Student: The target is the bacterial CRISPR-associated endoribonuclease Cas2: MWMTVMFDLPVVEKAEQKAATAFRNTLLDMGFEMAQFSVYMRFCSSQGEVDTYSKRVEAALPEGGKVNILTFTDRQYERIQTFHGRNRQTPQKAPDQYDLF

The starting nanobody, numbered sequentially along its chain, is: QVQLVESGGGLVQAGGSLRLSCAASGFSVSKYLMGWYRQAPGKQRELVAAINFMGSTGYGDSVKGRFTISRGNAKNTVYLQMNSLSVEDTAVYYCARSNDLFVEEFTESTVNYWGQGTQVTVSS

The predicted pose of the binder on its target:
């Protein structure tokens, strides 16, 4: 299973920039990776792990802006189409569960 | 493991050019705030250039218009093109990575990984 955190945070003032940076740092510390600007993804081995990290993300939310948490099956993740310009990239494969231990 | 390996340093005459490379491993340079610092003998480290994952760039005042930071995502490498070099550019040049989002946040205190440095010597 895959979690995706998407955010649109205010970044005009320095305090807002620091809050956005702190949120990114928190996501990185939780094992999320940036997929593209303001979109972060993490593999979860179970629904229980998704529920745990969803609560942790909620606890770390900045005061302003909008944050969405999305969940994907491994099949949905493997169907993600990625392009660099007009060039299609090879689809990513979800890791096997034992590769997480 | 995160590693940053600088190359391309050396001896160059004033008015000349050099291109520094920073080969990264253990992460993608396209996902982090990357940059260059330098330290001349007896001086503090100073900002040279930074680039973030959106392509926003920043430069130290002493190098603006002469130096250009870029990245090659296919080679996972950050570059520093240095033109119109002077003796004042003689220093050890360090590649660096920060977890922060914005070029303005690329400070000595927010850098979490440093390369070993490459010597640039500009002769008159």
């Amino acid at each position: 299973m895959w979690m995706t955190v998407m955010f649109d945070l205010p970044v005009v003032e320095k305090a807002e920039q620091k809050a956005a940076t702190a949120f990114r740092n928190t996501l990185l510390d939780m094992g999320f990776e940036m997929a593209q600007f303001s979109v972060y993804m993490r593999f979860c081995s179970s629904q229980g792990e998704v529920d745990t990290y969803s609560k942790r993300v909620e606890a770390a939310l900045p005061e302003g802006g909008k944050v969405n948490i999305l969940t994907f099956t491994d099949r949905q993740y493997e169907r993600i189409q990625t392009f660099h310009g007009r060039n299609r990239q090879t689809p990513q494969k979800a890791p096997d569960q034992y590769d997480l231990f | 493991q995160v590693q940053l390996v600088e190359s391309g340093g050396g001896l160059v005459q004033a008015g000349g050019s050099l291109r520094l490379s920073c080969a990264a491993s253990g992460f993608s340079v396209s996902k982090y705030l990357m940059g260059w610092y330098r330290q001349a003998p007896g001086k503090q480290r100073e900002l040279v250039a930074a680039i973030n994952f959106m392509g926003s760039t920043g430069y130290g005042d002493s190098v603006k218009g002469r130096f250009t930071i870029s990245r090659g995502n296919a080679k996972n490498t950050v570059y520093l093109q240095m033109n119109s070099l002077s003796v004042e550019d003689t220093a050890v040049y360090y590649c660096a990575r920060s977890n922060d989002l914005f070029v303005e946040e690329f400070t000595e205190s927010t850098v979490n990984y440093w390369g070993q440095g490459t010597q640039v010597t500009v002769s008159s």

Tutor: Every structure and binding effect we discuss is computed rather than measured.

Student: Does mutating the binder's Met54 to Glu and Phe106 to Met improve or worsen binding?

Tutor: The pair is predicted to worsen it, so the start remains the running best. Met54, in CDR2, rests against the target's Phe37, while Phe106, in CDR3, has no stable contact. A carboxylate may suit that aromatic neighbor poorly, but the mutant cannot be placed reliably, and neither mutation can be blamed alone.

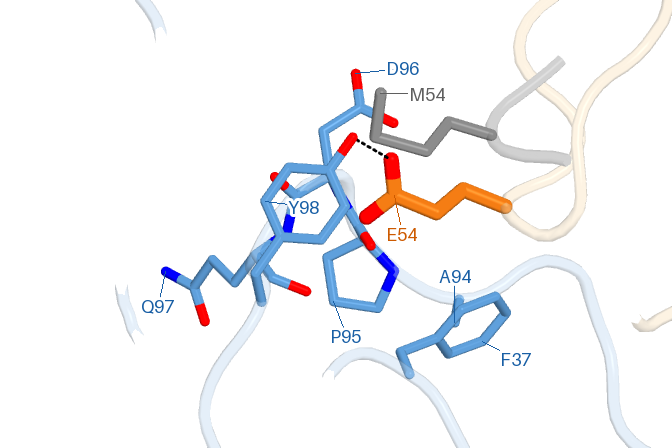
Met54 to Glu near target Phe37 and Ala94 through Tyr98, with the old side chain gray, the new one orange and target residues blue. Throughout, dashed lines are the polar contacts of just the one model drawn; a bond that most other predictions lack is treated as absent in the text.

Student: Should Phe102 to Ile be considered a gain-of-binding mutant?

Tutor: No, it is predicted to lose a great deal. In CDR3, Phe102 lies against the target's Val11 and Gln17. The mutant has no dependable pose, but isoleucine, though still hydrophobic, probably lacks the reach and broad face of a ring.

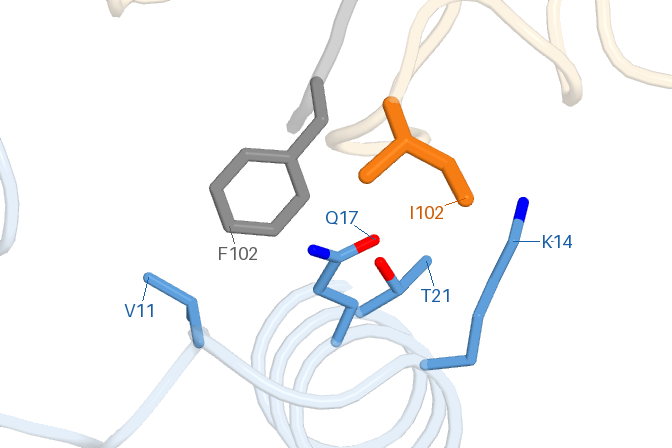
Phe102 to Ile beside target Val11, Lys14, Gln17 and Thr21.

Student: How does Phe53 to Met compare with the running best in affinity?

Tutor: It far outperforms it in the predictions and takes its place. Phe53, in CDR2, touches the target's Met34 and Phe37. Methionine keeps both and adds the target's Arg24, perhaps because a flexible chain can settle where a rigid ring cannot.

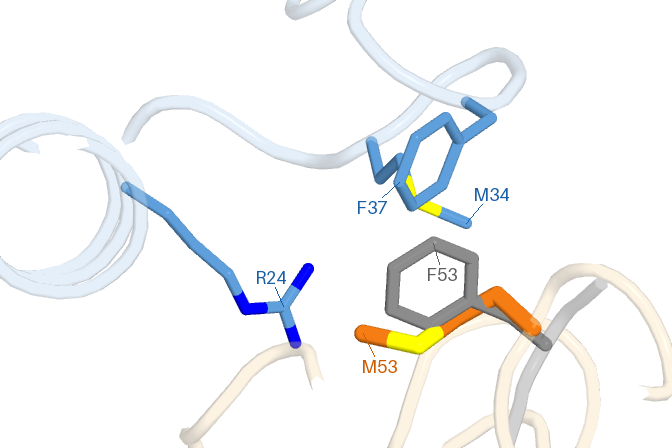
Phe53 to Met among target Arg24, Met34 and Phe37.

Student: With Met53 carried forward, does Asp100 to Tyr improve or worsen binding?

Tutor: It worsens predicted binding. Either side chain at this CDR3 position meets the target's Thr21, but only aspartate hydrogen-bonds to Asn25 on the same helical stretch. The ring seems to offer nothing in return for that bond.

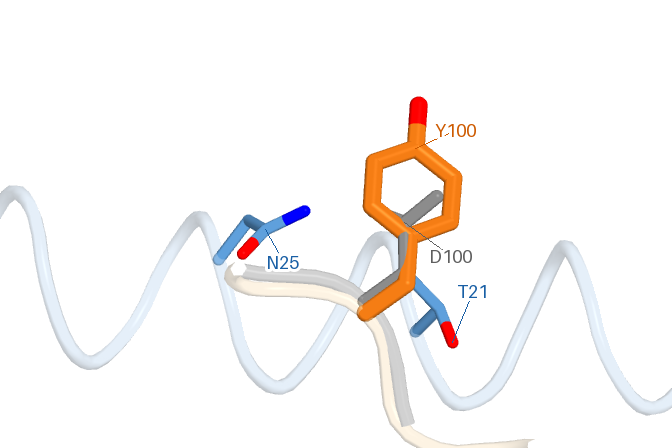
Asp100 to Tyr beside target Thr21 and Asn25.

Student: Is Asn99 to Tyr a gain-of-binding mutant?

Tutor: No, a large loss is expected. Asn99, in CDR3, hydrogen-bonds through its backbone to the target's Arg24 and leans on the target's Leu28. Tyrosine may fit that spot poorly, though its complex is too uncertain to show how.

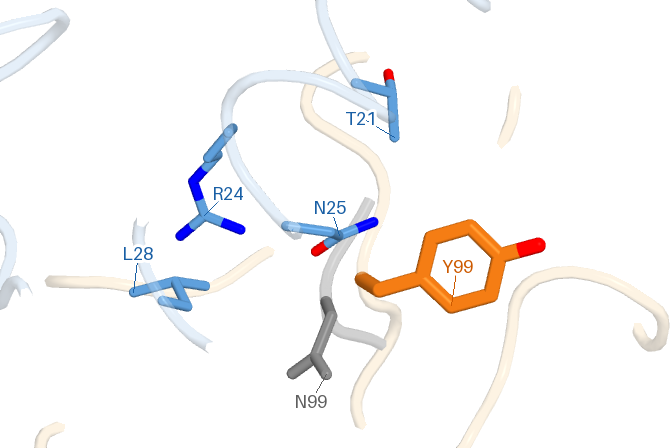
Asn99 to Tyr near target Thr21, Arg24, Asn25 and Leu28.

Student: How does Asn99 to Asp compare with the running best?

Tutor: Its computed affinity falls far short. The backbone bond to the target's Arg24 survives, but the contact with Leu28 goes. Aspartate is nearly the same shape as asparagine, which suggests that the neutral amide itself matters.

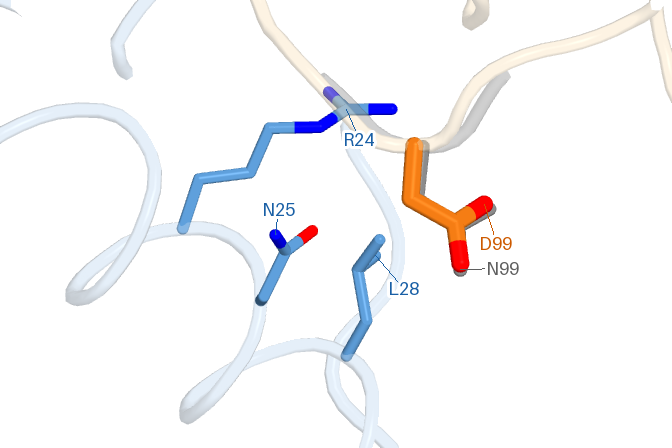
Asn99 to Asp near target Arg24, Asn25 and Leu28.

Student: Can you tell me whether Glu105 to Tyr improves or worsens binding?

Tutor: It is predicted to worsen it. Glu105, in CDR3, touches and hydrogen-bonds to the target's Thr21. Tyrosine instead bonds to the target's Gln17 and lies against Gln17 and Lys18, while the binder's Leu101 loses its backbone bond to Thr21. The new contacts apparently fail to make up for the old.

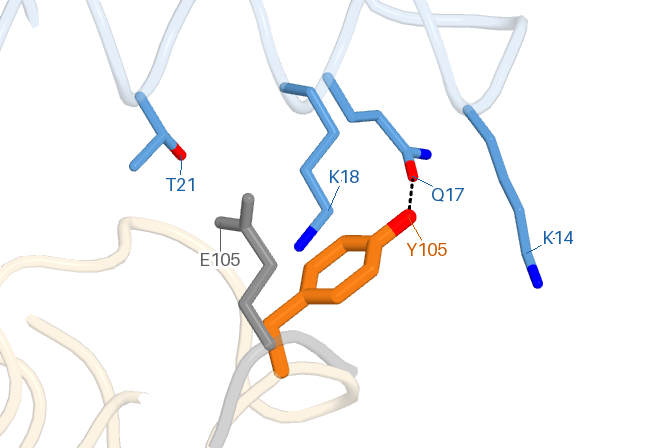
Glu105 to Tyr beside target Lys14, Gln17, Lys18 and Thr21.

Student: Should Phe102 to Trp count as a gain of binding?

Tutor: Yes, it gains predicted binding and becomes the running best. Tryptophan keeps the contacts with the target's Val11 and Gln17, reaches Phe37, and hydrogen-bonds to Thr21 and the Gln17 backbone. Elsewhere, the binder's Lys31 gains a salt bridge to the target's Glu33, and the binder's Leu101 loses its backbone bond to Thr21. Taken with isoleucine, this suggests the site rewards a large aromatic surface, with the indole NH adding a donor.

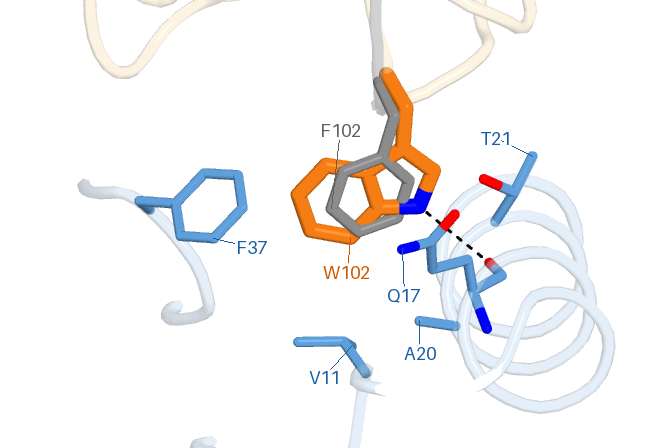
Phe102 to Trp among target Val11, Gln17, Ala20, Thr21 and Phe37.

Student: Now that it carries Met53 and Trp102, how does Asn99 to Asp compare?

Tutor: It again falls far short in predicted affinity. This time aspartate keeps both the backbone bond to the target's Arg24 and the contact with Leu28, and the binder's Met53 gains contact with Arg24. The contacts do not explain the loss.

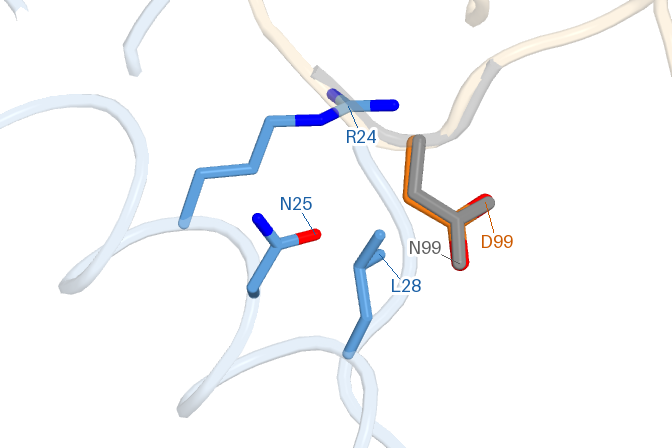
Asn99 to Asp beside target Arg24, Asn25 and Leu28.

Student: Does Asn99 to Ser improve or worsen binding?

Tutor: It sharply worsens computed binding. Serine gives up the target's Leu28, and its backbone bonds to Asn25 instead of Arg24. The binder's Asp100 switches its hydrogen bond from Asn25 to Thr21, and the binder's Glu105 trades its Thr21 bond for a salt bridge to the target's Lys14. The binder's Leu101 also leaves Phe37, so Asn99 may help hold CDR3 in register.

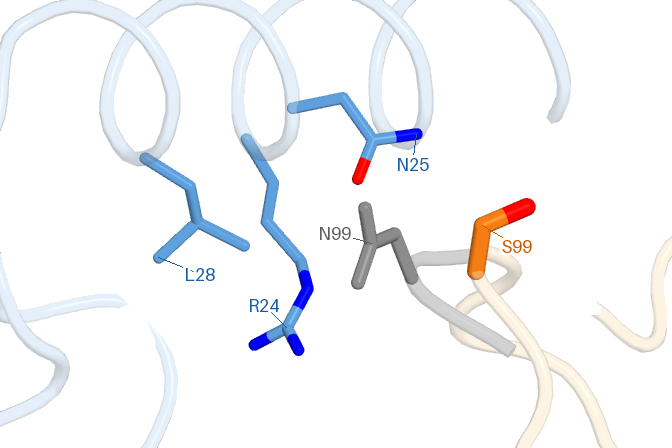
Asn99 to Ser near target Arg24, Asn25 and Leu28.

Student: Is Asn99 to Asp together with Glu105 to Gln a gain-of-binding mutant?

Tutor: No, the predicted loss is large. Without a trustworthy pose, the fate of their contacts with the target's Arg24, Leu28 and Thr21 is unknown. Asp99 alone fares very poorly, so this says little about Gln105.

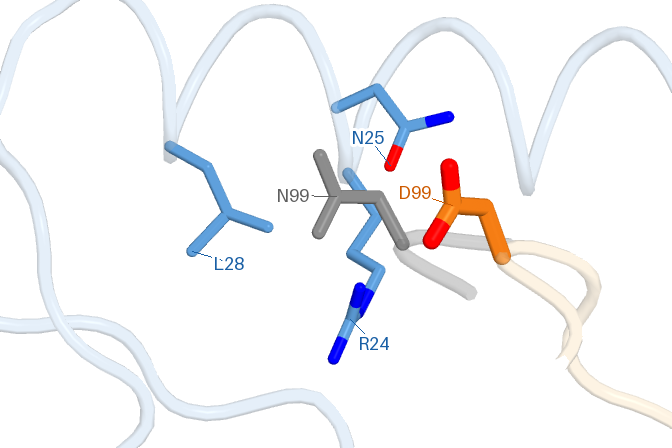
Asn99 to Asp in the double mutant, near target Arg24, Asn25 and Leu28.

Student: How does Lys31 to Val with Leu101 to His compare with the running best?

Tutor: It is expected to fall far short. Lys31, in CDR1, bonds to the target's Arg24, Glu33 and Met34, while Leu101, in CDR3, nestles among the target's Ala20, Thr21, Arg24 and Phe37. Valine cannot form the Glu33 salt bridge, and histidine is more polar than leucine. Either could hurt, but the mutant has no reliable pose and the effects cannot be separated.

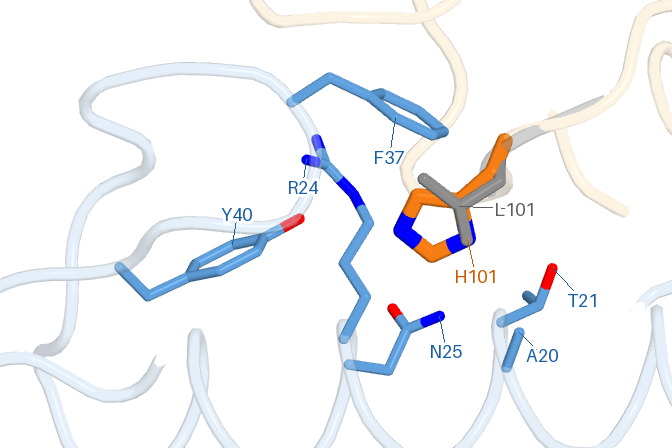
Leu101 to His, overlaid on the earlier design's pose, among target Ala20, Thr21, Arg24, Asn25, Phe37 and Tyr40.

Student: Does Asn99 to Leu improve or worsen binding?

Tutor: It greatly worsens predicted binding. Leucine might seem a natural partner for the target's Leu28, which asparagine touches, yet no convincing complex emerges. Similar size without the amide appears insufficient.

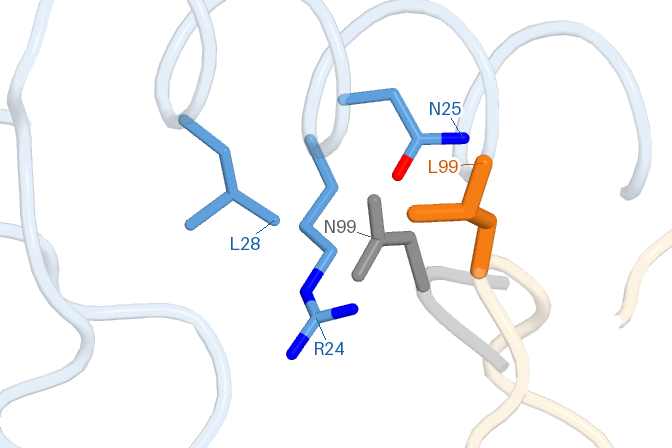
Asn99 to Leu near target Arg24, Asn25 and Leu28.

Student: Should Ser30 to Lys be considered a gain of binding?

Tutor: No, it is predicted to be neutral, and Ser30 stays. Either residue at this CDR1 position only grazes the target's Met34, which probably explains the tolerance. The binder's Lys31 picks up some packing against the target's Glu33, without evident benefit.

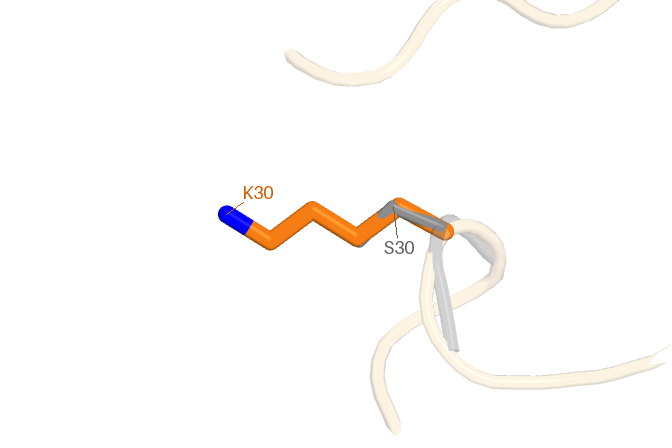
Ser30 to Lys, with no target residue close enough to be drawn.

Student: How does Leu101 to Ile compare in affinity?

Tutor: It closely matches the running best in the predictions, so Leu101 stays. Both isomers touch the target's Ala20, Thr21, Arg24 and Phe37, suggesting that hydrophobic bulk matters more here than branching. Nearby, the binder's Met53 gains contact with Arg24 while its Trp102 loses Phe37.

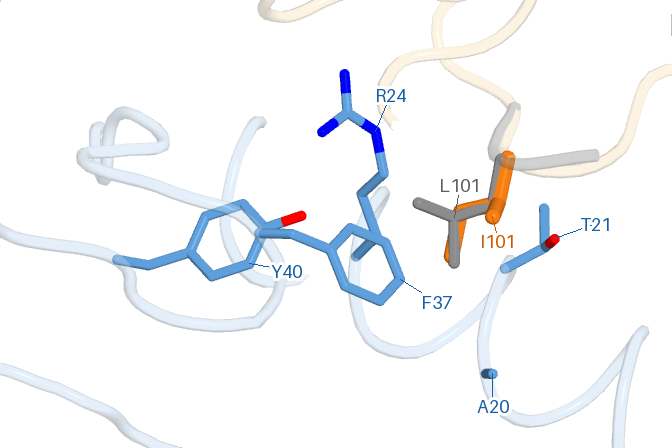
Leu101 to Ile among target Ala20, Thr21, Arg24, Phe37 and Tyr40.

Student: Does Tyr32 to Trp improve or worsen binding?

Tutor: It makes modelled binding much worse. Tyr32, in CDR1, only brushes the target's Arg24 and Leu28. Tryptophan settles onto Leu28, but the binder's Asn99 loses that contact, its Lys31 loses the Glu33 salt bridge, and its Asp100 bonds to Thr21 instead of Asn25. The larger ring seems to unseat its neighbors, despite a new salt bridge from binder Glu105 to target Lys14.

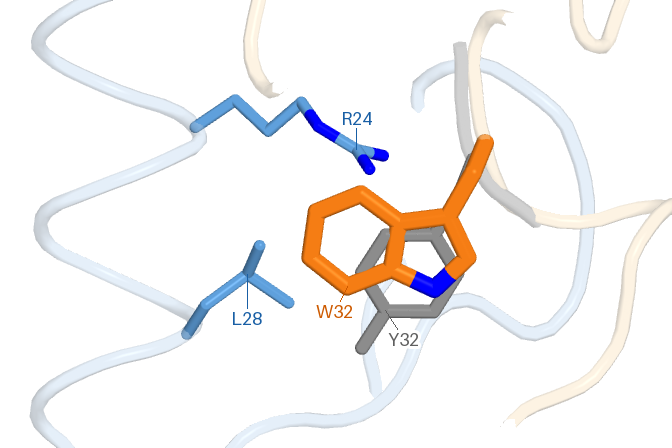
Tyr32 to Trp beside target Arg24 and Leu28.

Student: Is Met54 to Lys with Glu104 to Asp a gain-of-binding mutant?

Tutor: Yes, it gains computed binding, and both mutations join the running best. Lysine's long hydrocarbon stem can stand in for methionine, and the contact with the target's Phe37 persists. In CDR3, Glu104 has no lasting contact, whereas Asp104 forms a salt bridge with the target's Lys14. The binder's Lys31 and Met53 also gain packing against Glu33 and Arg24, respectively. The bridge plausibly helps, but neither mutation appears alone, so the credit cannot be divided.

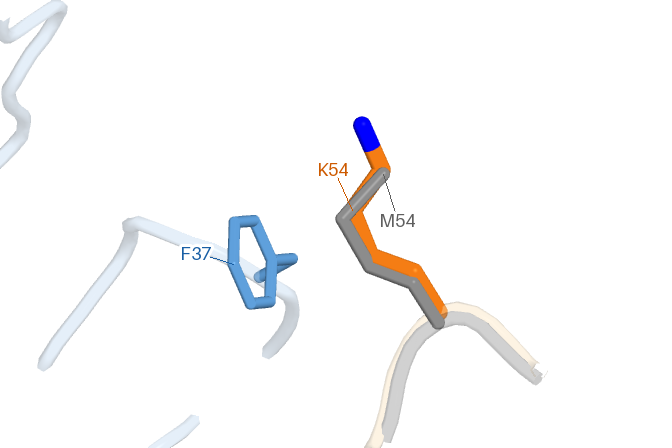
Met54 to Lys beside target Phe37.

Student: How does Asn99 to Pro compare with that running best?

Tutor: Its predicted affinity falls far short. The backbone bond to the target's Arg24 remains, but the Leu28 contact disappears, as does the packing of binder Lys31 against target Glu33. Proline removes the side-chain amide and restricts the backbone, either of which might disturb the loop.

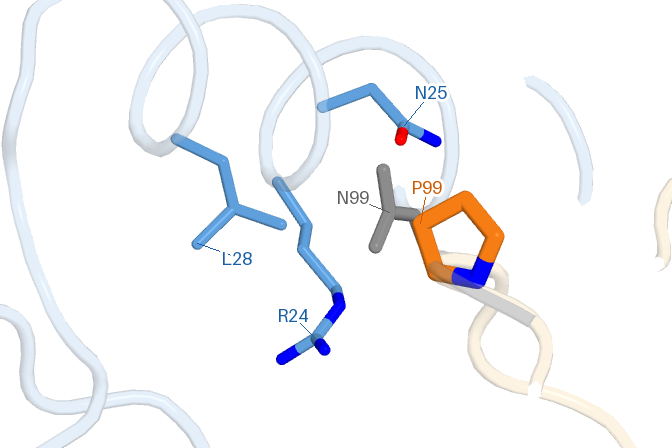
Asn99 to Pro near target Arg24, Asn25 and Leu28.

Student: Which design is best overall?

Tutor: The one combining Phe53 to Met, Met54 to Lys, Phe102 to Trp and Glu104 to Asp. It is predicted to bind far better than the start, with a confidently modelled interface. Its sequence is: QVQLVESGGGLVQAGGSLRLSCAASGFSVSKYLMGWYRQAPGKQRELVAAINMKGSTGYGDSVKGRFTISRGNAKNTVYLQMNSLSVEDTAVYYCARSNDLWVDEFTESTVNYWGQGTQVTVSS

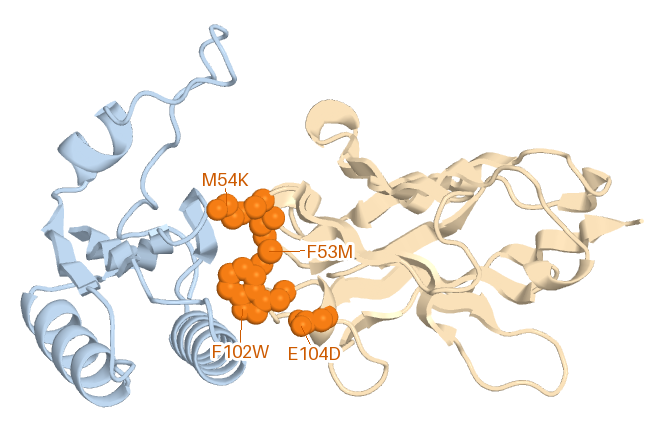
The final complex, with the target pale blue, the binder pale orange and the side chains that differ from the start as orange spheres.

Student: What does this target want from a binder?

Tutor: The predictions favor a CDR3 fitted to the target's helical face from Lys14 to Leu28. That means tryptophan at binder position 102, leucine or isoleucine at 101, and Asp100 and Glu105 for hydrogen bonds to the target's Asn25 and Thr21. They strongly favor Asn99, where none of the replacements comes close.

Around the target's Glu33, Met34 and Phe37, they favor flexible methionine at binder position 53 and retain Lys31 with its salt bridge, though Lys31 is never varied alone. The binder's Lys54 and Asp104 are favored as a pair, and position 30 accepts serine or lysine.

They disfavor isoleucine at 102, tyrosine at 100 or 105, tryptophan at 32, and possibly a negative charge at 54.